# Minibinder mutations against flagellar protein FlbT

The target is flagellar protein FlbT from Cohaesibacter.

Target sequence: MKPMRLTFKPGERLYINGAVIRFPQRTTLELLNNAEFLLESQIMQMDDTTTPLRQLYFVAQMILTSPSNATNAQDTFMHFARSLTQSVDHYSLCAGLQVVVDMMNAGKTYDAMKQIRKLYPLEESILKGSDLEWSSSSDEAAAPEADPAPVSMAGGF

Starting minibinder: MSVTKEEIEKRLEKLPESKGKKHVKWLLEKYSKAPKSNKPRRDNLIYLANFFLGLLEREAAEQ

The two are predicted to dock like this:
């Protein structure tokens, strides 16, 4: 496997293995083996959590970005995922949520977050047909599409 | 044992204004508007609001 190259603009941060690393200058590094990490562009802000799946994403993110909150975040994730499957009668979404839950139980938090993003289009189609939605604004729906981080998150650099 | 909307509101008022505080208020508004017959959705909204409130409180204490 070729080394993964990551390039950071000044001030950008890398979240890796519980550490938060900021690069004050343009920096390029190579990961010589596989590791789970989040780039700053992959970080969801609390006020962007306007749909159930974005809320799940944020809770999972706290496991990777805040070790002191990891146990509470794991418990919150499982409670929220269970509540969501009870409130949405949709086979494909519930099946996808089960995959996410299985990944979380296996400690594969980054993979779970990637899987959650893959469910966003299905969630959008359900939200158009249901009053169960968070109706915060059309801006929240646009914002998730404007940041398709999955390709850049794979660290194919 | 379970946290109420009123308890969350009291704790929230002690915090400085922020985008996060506004978001918790938004979650509580959705809780109040959700049909009482949809207990899983109402429980989820309160649980999430309380989780975010705890994060905001921890952030404030670190300042």
């Amino acid at each position: 496997m070729k080394p993964m190259r990551l390039t950071f603009k000044p001030g950008e941060r890398l979240y890796i293995n519980g550490a938060v690393i900021r690069f004050p200058q343009r920096t390029t590094l190579e990961l010589l083996n596989n590791a789970e990490f989040l780039l700053e562009s992959q970080i969801m802000q609390m006020d962007d959590t306007t749909t159930p799946l974005r809320q799940l994403y944020f809770v999972a993110q706290m496991i990777l970005t805040s070790p002191s909150n990891a146990t509470n975040a794991q418990d919150t994730f499982m409670h929220f995922a269970r509540s969501l499957t009870q409130s949405v009668d949709h086979y494909s979404l519930c099946a996808g949520l089960q995959v996410v839950v299985d990944m979380m139980n296996a400690g594969k938090t980054y993979d779970a977050m990637k899987q959650i993003r893959k469910l966003y289009p299905l969630e959008e189609s359900i939200l158009k047909g249901s009053d169960l939605e968070w109706s915060s604004s059309s801006d929240e729906a646009a914002a998730p599409e404007a940041d398709p981080a999955p390709v850049s998150m794979a660290g194919g650099f | 044992m379970s946290v109420t909307k009123e308890e969350i509101e009291k704790r929230l008022e002690k915090l400085p204004e922020s985008k996060g505080k506004k978001h918790v208020k938004w979650l509580l508004e959705k809780y109040s508007k959700a049909p009482k017959s949809n207990k899983p959705r109402r429980d989820n909204l309160i649980y999430l609001a309380n989780f975010f409130l705890g994060l905001l409180e921890r952030e404030a204490a670190e300042q």

All structures and effects on binding described here are computed predictions, not laboratory measurements.

## L48F

Would you keep L48F, in the binder's third helix, or drop it? Either way; predicted binding is about the same. With leucine or the larger, aromatic phenylalanine, the binder cannot be placed reliably on the target, so there are no contacts to compare. The starting sequence remains the working design, on which the next mutation is made.

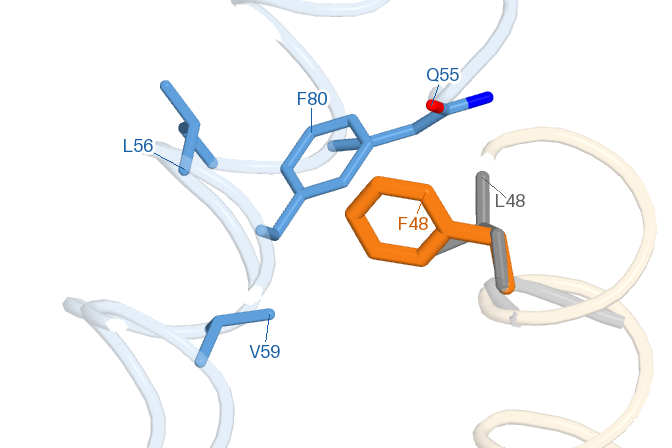
L48F near target Q55, L56, V59 and F80, with the old binder overlaid on the new pose, the old side chain gray, the new one orange and target residues blue. Each close-up shows one of several predicted models, with close polar atoms joined by dashes; the text goes by what most predictions agree on, which may be fewer bonds.

## F51A

How does F51A, also in helix 3, affect complex formation? It is predicted to disfavour it, and the mutation is dropped. Alanine removes a large nonpolar ring, which may cost useful packing surface, but neither design docks clearly enough to confirm that.

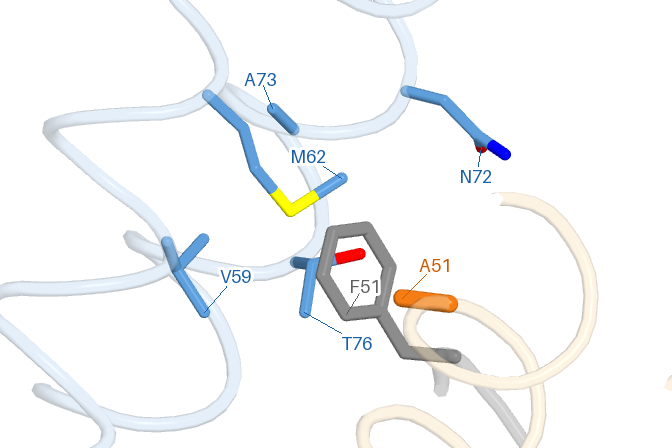
F51A with target V59, M62, N72, A73 and T76.

## K19S

Does K19S, in helix 2, strengthen or weaken the modelled complex? It does neither, and the working design stays. The small, neutral serine grazes target D47, whereas the lysine design has no dependable placement. So light a contact brings no evident benefit.

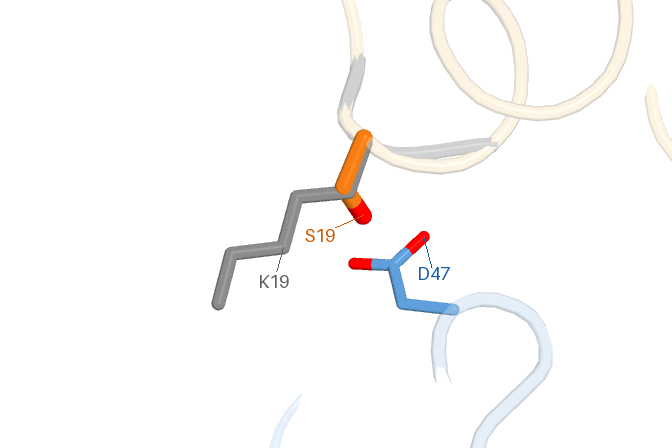
K19S beside target D47, with the old binder overlaid on the new pose.

## F52A

Is F52A, in helix 3, worth keeping? No; predicted binding suffers. The loss suggests that the aromatic ring contributes something a methyl group cannot, though with both poses uncertain, no particular contact explains it.

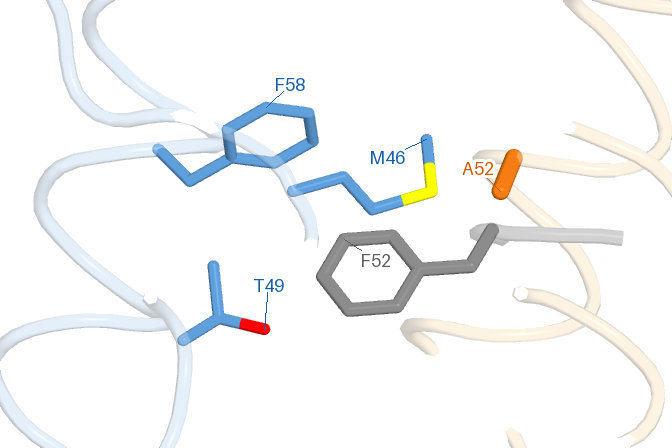
F52A with target M46, T49 and F58.

## R58Q

What does R58Q, in helix 3, do to complex formation? It is predicted to favour it strongly, and this becomes the working design. A binder with no settled position now has a defined one, in which Q58 hydrogen-bonds to target N69. Glutamine's neutral amide can both donate and accept hydrogen bonds, and may suit this asparagine better than the longer, charged arginine does.

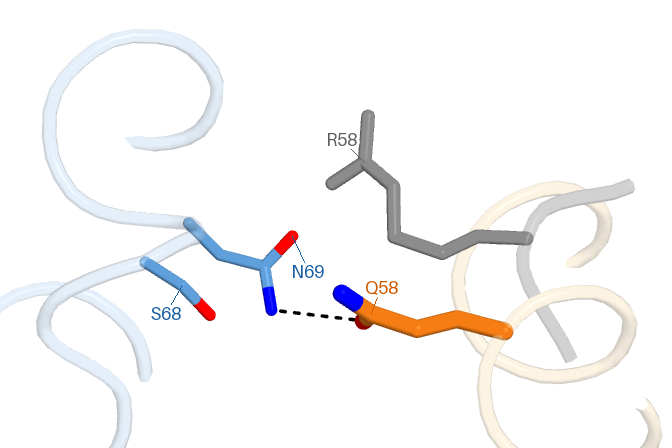
R58Q with target S68 and N69.

## L48I

Does adding L48I strengthen or weaken the complex? It greatly strengthens it in the prediction, so the working design becomes R58Q/L48I. Like leucine, isoleucine rests against target Q55 and F80, but the binder shifts and its N44 gains a hydrogen bond to the backbone of target F80. Isoleucine is the same size but branches nearer the backbone, a shape that may seat helix 3 better.

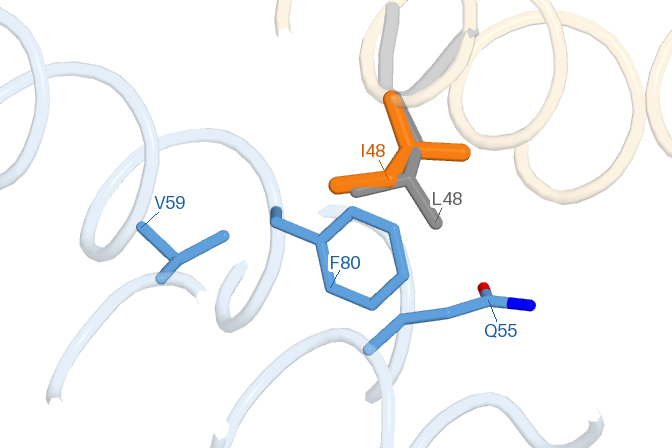
L48I with target Q55, V59 and F80.

## N44F

Would you keep or drop N44F, in helix 3? Drop it; predicted binding suffers badly. Phenylalanine retains packing with target F80 and S83 and adds P52, Q55 and L84. Binder H23 and Y47 also gain contacts, while binder F51 loses target N72. The ring cannot make asparagine's hydrogen bond to the F80 backbone, however, and the extra packing apparently fails to compensate.

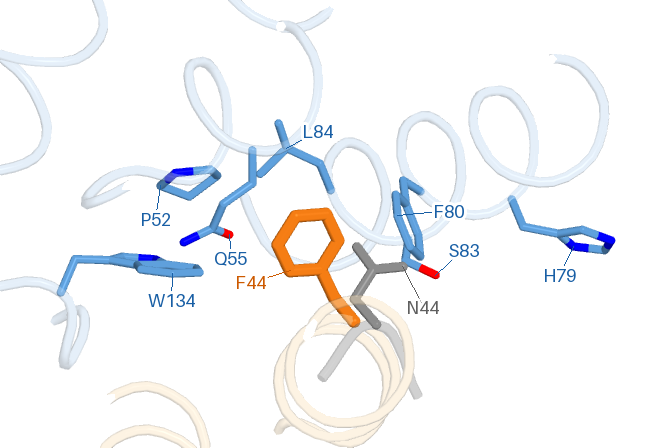
N44F among target P52, Q55, F80, S83 and L84.

## S18Y

What would you expect of S18Y, in a binder loop? Complex formation is predicted to be disfavoured, so serine stays. Neither side chain holds a consistent contact with the target. Binder K19 even gains a salt bridge to target D47, so the contacts leave the decline unexplained.

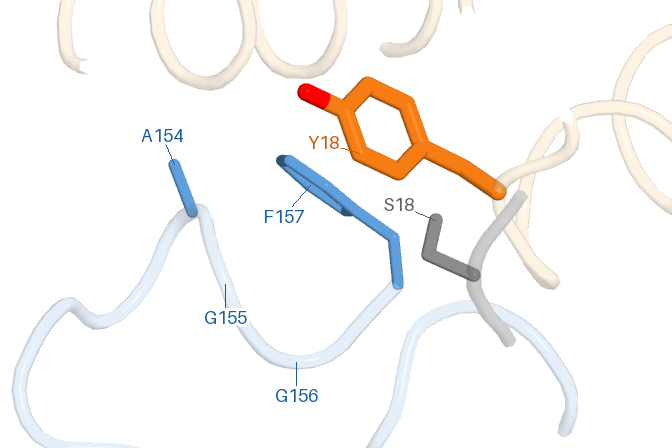
S18Y with target A154, G155, G156 and F157.

## L56F

Does L56F, in helix 3, make the complex stronger or weaker? Much weaker, as modelled, and it is set aside. Both side chains lie against target M46, but with phenylalanine the binder moves and its N44 loses the hydrogen bond to target F80. Extra bulk here may unseat a contact several turns along the helix.

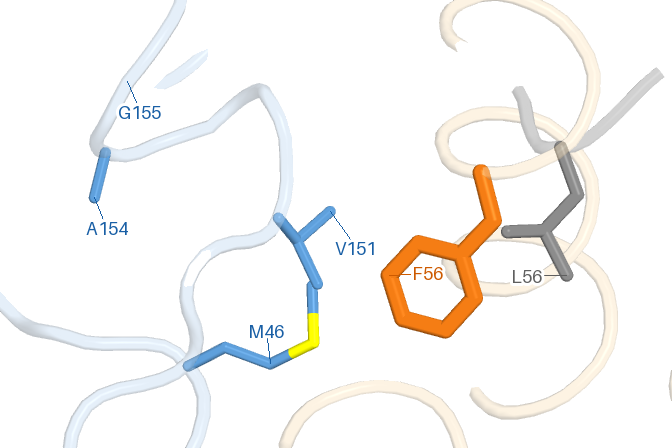
L56F with target M46, V151, A154 and G155.

## F51H

Should F51H be kept? No; predicted binding falls sharply. Phenylalanine spans target V59, M62, N72, A73 and T76, whereas histidine reaches only T76. The pose changes, and binder Q58 loses its hydrogen bond to target N69. A smaller, polar ring seems a poor match for this largely nonpolar patch, consistent with the earlier loss from alanine.

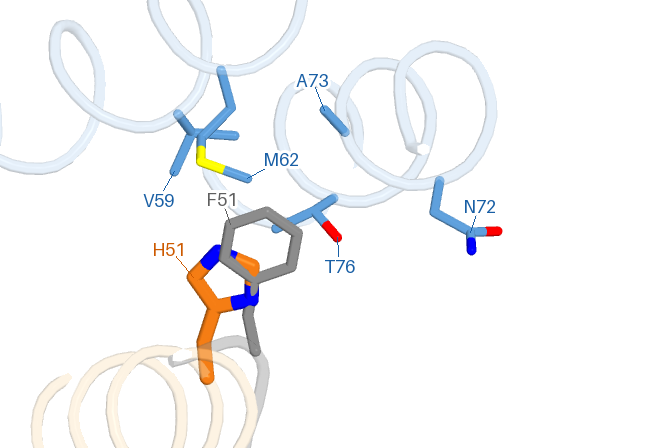
F51H with target V59, M62, N72, A73 and T76.

## L55H

How does complex formation respond to L55H, in helix 3? It is predicted to be strongly disfavoured, and leucine is retained. Histidine keeps leucine's contacts with target M46 and M62 but loses F58. As the binder shifts, its P40 leaves target Q86, its F51 leaves target N72, and its N44 no longer bonds to target F80. Burying a polar ring among hydrophobic side chains is probably costly.

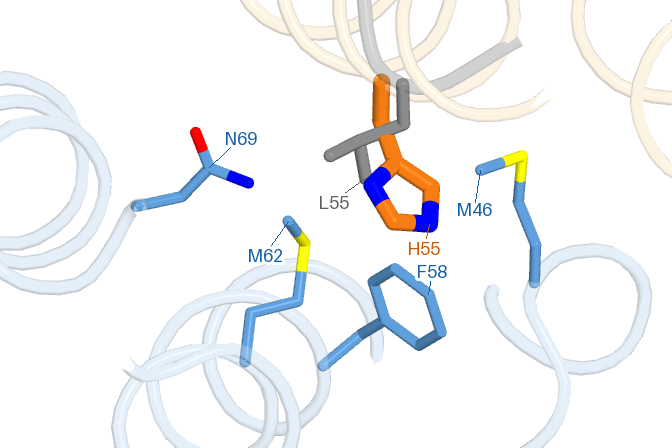
L55H with target M46, F58, M62 and N69.

## G20I

Does G20I, in helix 2, strengthen or weaken the complex? It weakens the computed complex severely and is discarded. Glycine just brushes target M46, and with isoleucine the binder no longer has a reliable placement. There may be no room for a branched side chain, either against the target or within the binder's own fold.

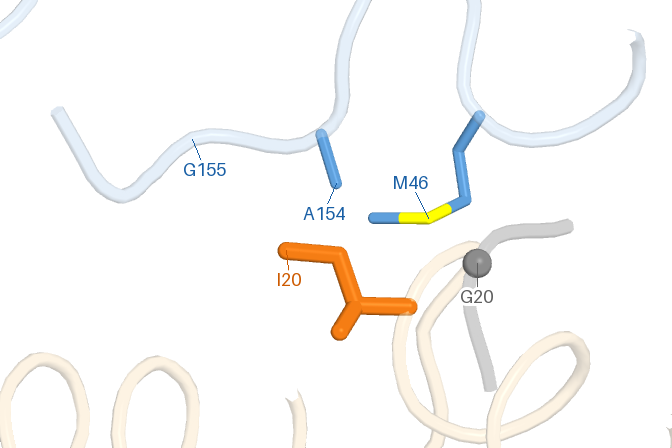
G20I with target M46, A154 and G155.

## K19Y

Would you carry K19Y forward? No; binding is expected to suffer. Lysine and tyrosine each make only glancing contact with target D47, though the pose moves. Losing a positive charge near aspartate is a tempting explanation, but serine removed that charge without penalty in the starting design, so the cause is unclear.

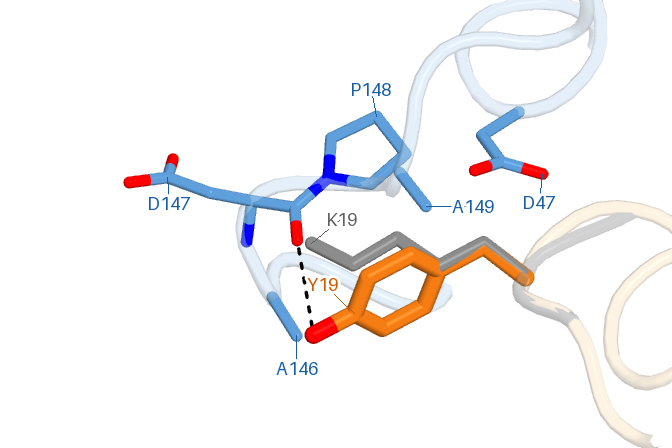
K19Y near target D47, D147 and P148, with the old binder overlaid on the new pose.

## L27F

Is complex formation helped or hindered by L27F, in helix 2? It is predicted to be greatly hindered, so the working design is unchanged. Phenylalanine presses against target Q55, which leucine only skims, and binder R41 gains contact with target E133. But the binder shifts, separating its P40 from target Q86 and costing its N44 both the F80 hydrogen bond and the S83 contact. The local gain appears to come at the expense of helix 3.

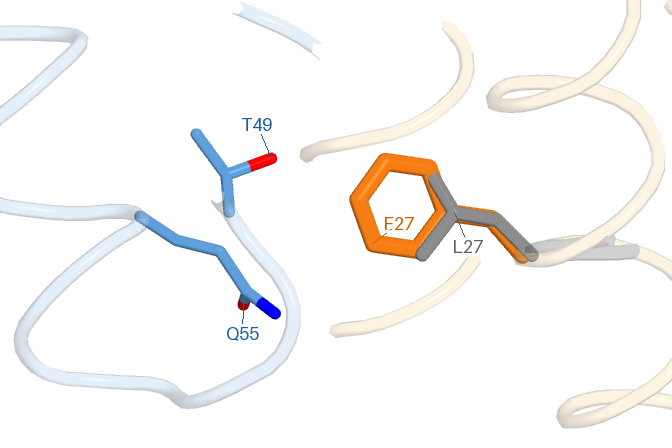
L27F near target T49 and Q55, with the old binder overlaid on the new pose.

## N44D

Does N44D tighten or loosen the modelled complex? Neither appreciably, and asparagine stays. Aspartate still touches target F80, but hydrogen-bonds to target S83 instead of the F80 backbone. Binder P40 loses target Q86 and S87, and binder I48 loses F80. The replacement bond may offset these losses, which would explain why a small polar residue is tolerated where phenylalanine is not.

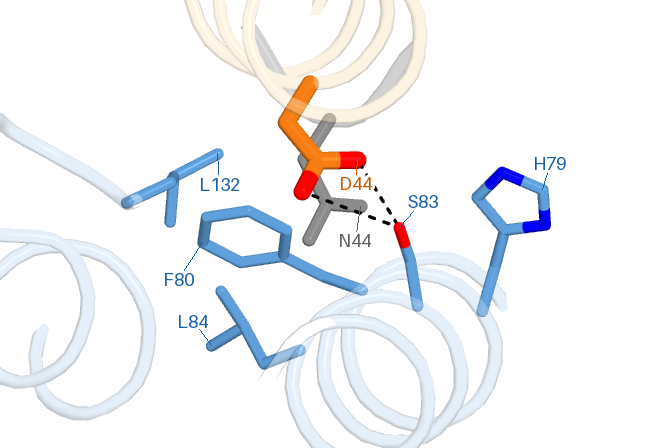
N44D with target H79, F80, S83 and L84.

## H23Y

Would you keep H23Y, in helix 2, or drop it? Drop it; predicted binding is far poorer. Histidine hydrogen-bonds to the backbone of target M46 and T49 and to the T49 side chain, while nestling against M46 and D47. With tyrosine, no trustworthy pose emerges. Its longer side chain probably cannot reproduce the bonding geometry of histidine's ring nitrogens.

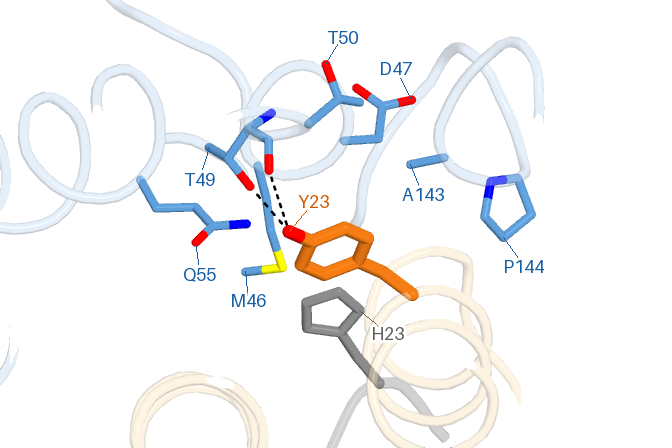
H23Y with target M46, D47, T49 and T50.

## Y47L

What effect does Y47L, in helix 3, have on complex formation? It is predicted to favour it, and the mutation joins the working design. Leucine preserves tyrosine's contacts with target T76 and H79 and adds F80, although binder N44 loses touch with target S83. A compact aliphatic side chain may fit beside F80 more easily than the long phenol does.

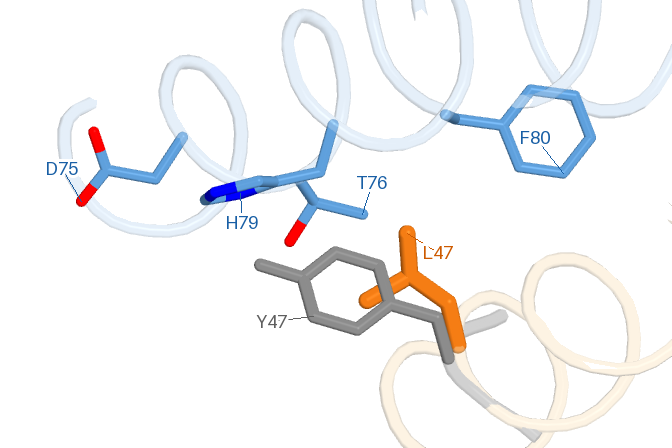
Y47L with target D75, T76, H79 and F80.

## R58Q/L48I/Y47L

Which design is best overall? R58Q/L48I/Y47L, which is predicted to bind far better than the start and has a confidently modelled interface.

Final sequence: MSVTKEEIEKRLEKLPESKGKKHVKWLLEKYSKAPKSNKPRRDNLILIANFFLGLLEQEAAEQ

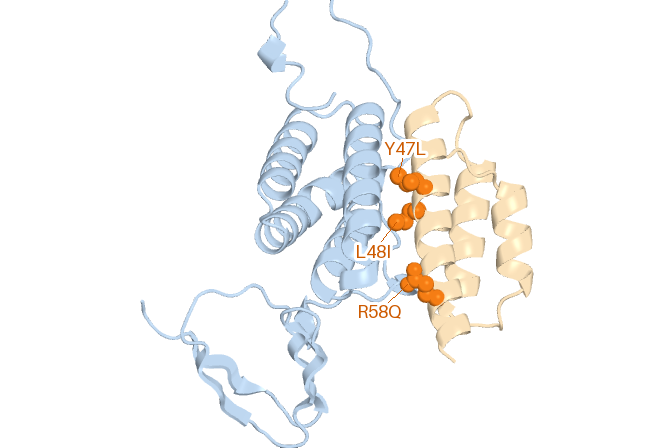
The whole final complex, with the target pale blue, the binder pale orange and the R58Q/L48I/Y47L side chains as orange spheres.

What does FlbT want from a binder? The predictions favour a hydrophobic face on helix 3 with closely matched shapes. Binder F51 covers the target patch around V59, M62 and A73, while binder F52, L55 and L56 gather around target M46. Leucine at binder position 47 and isoleucine at 48 both meet target F80.

Around this core, the predictions favour well-placed polar groups: glutamine at binder position 58 for target N69, histidine at 23 for target M46 and T49, and a small hydrogen-bonding residue at 44, either asparagine or aspartate, for target F80 or S83. Binder K30 and R41 form modelled salt bridges with target D131 and E133, respectively, though no mutation tests their worth.

They disfavour alanine at binder positions 51 and 52, histidine at the nonpolar positions 51 and 55, isoleucine in place of G20, and bulky aromatic replacements at 18, 19, 23, 27, 44 and 56. Added packing tends not to pay when it comes with the loss of an existing hydrogen bond.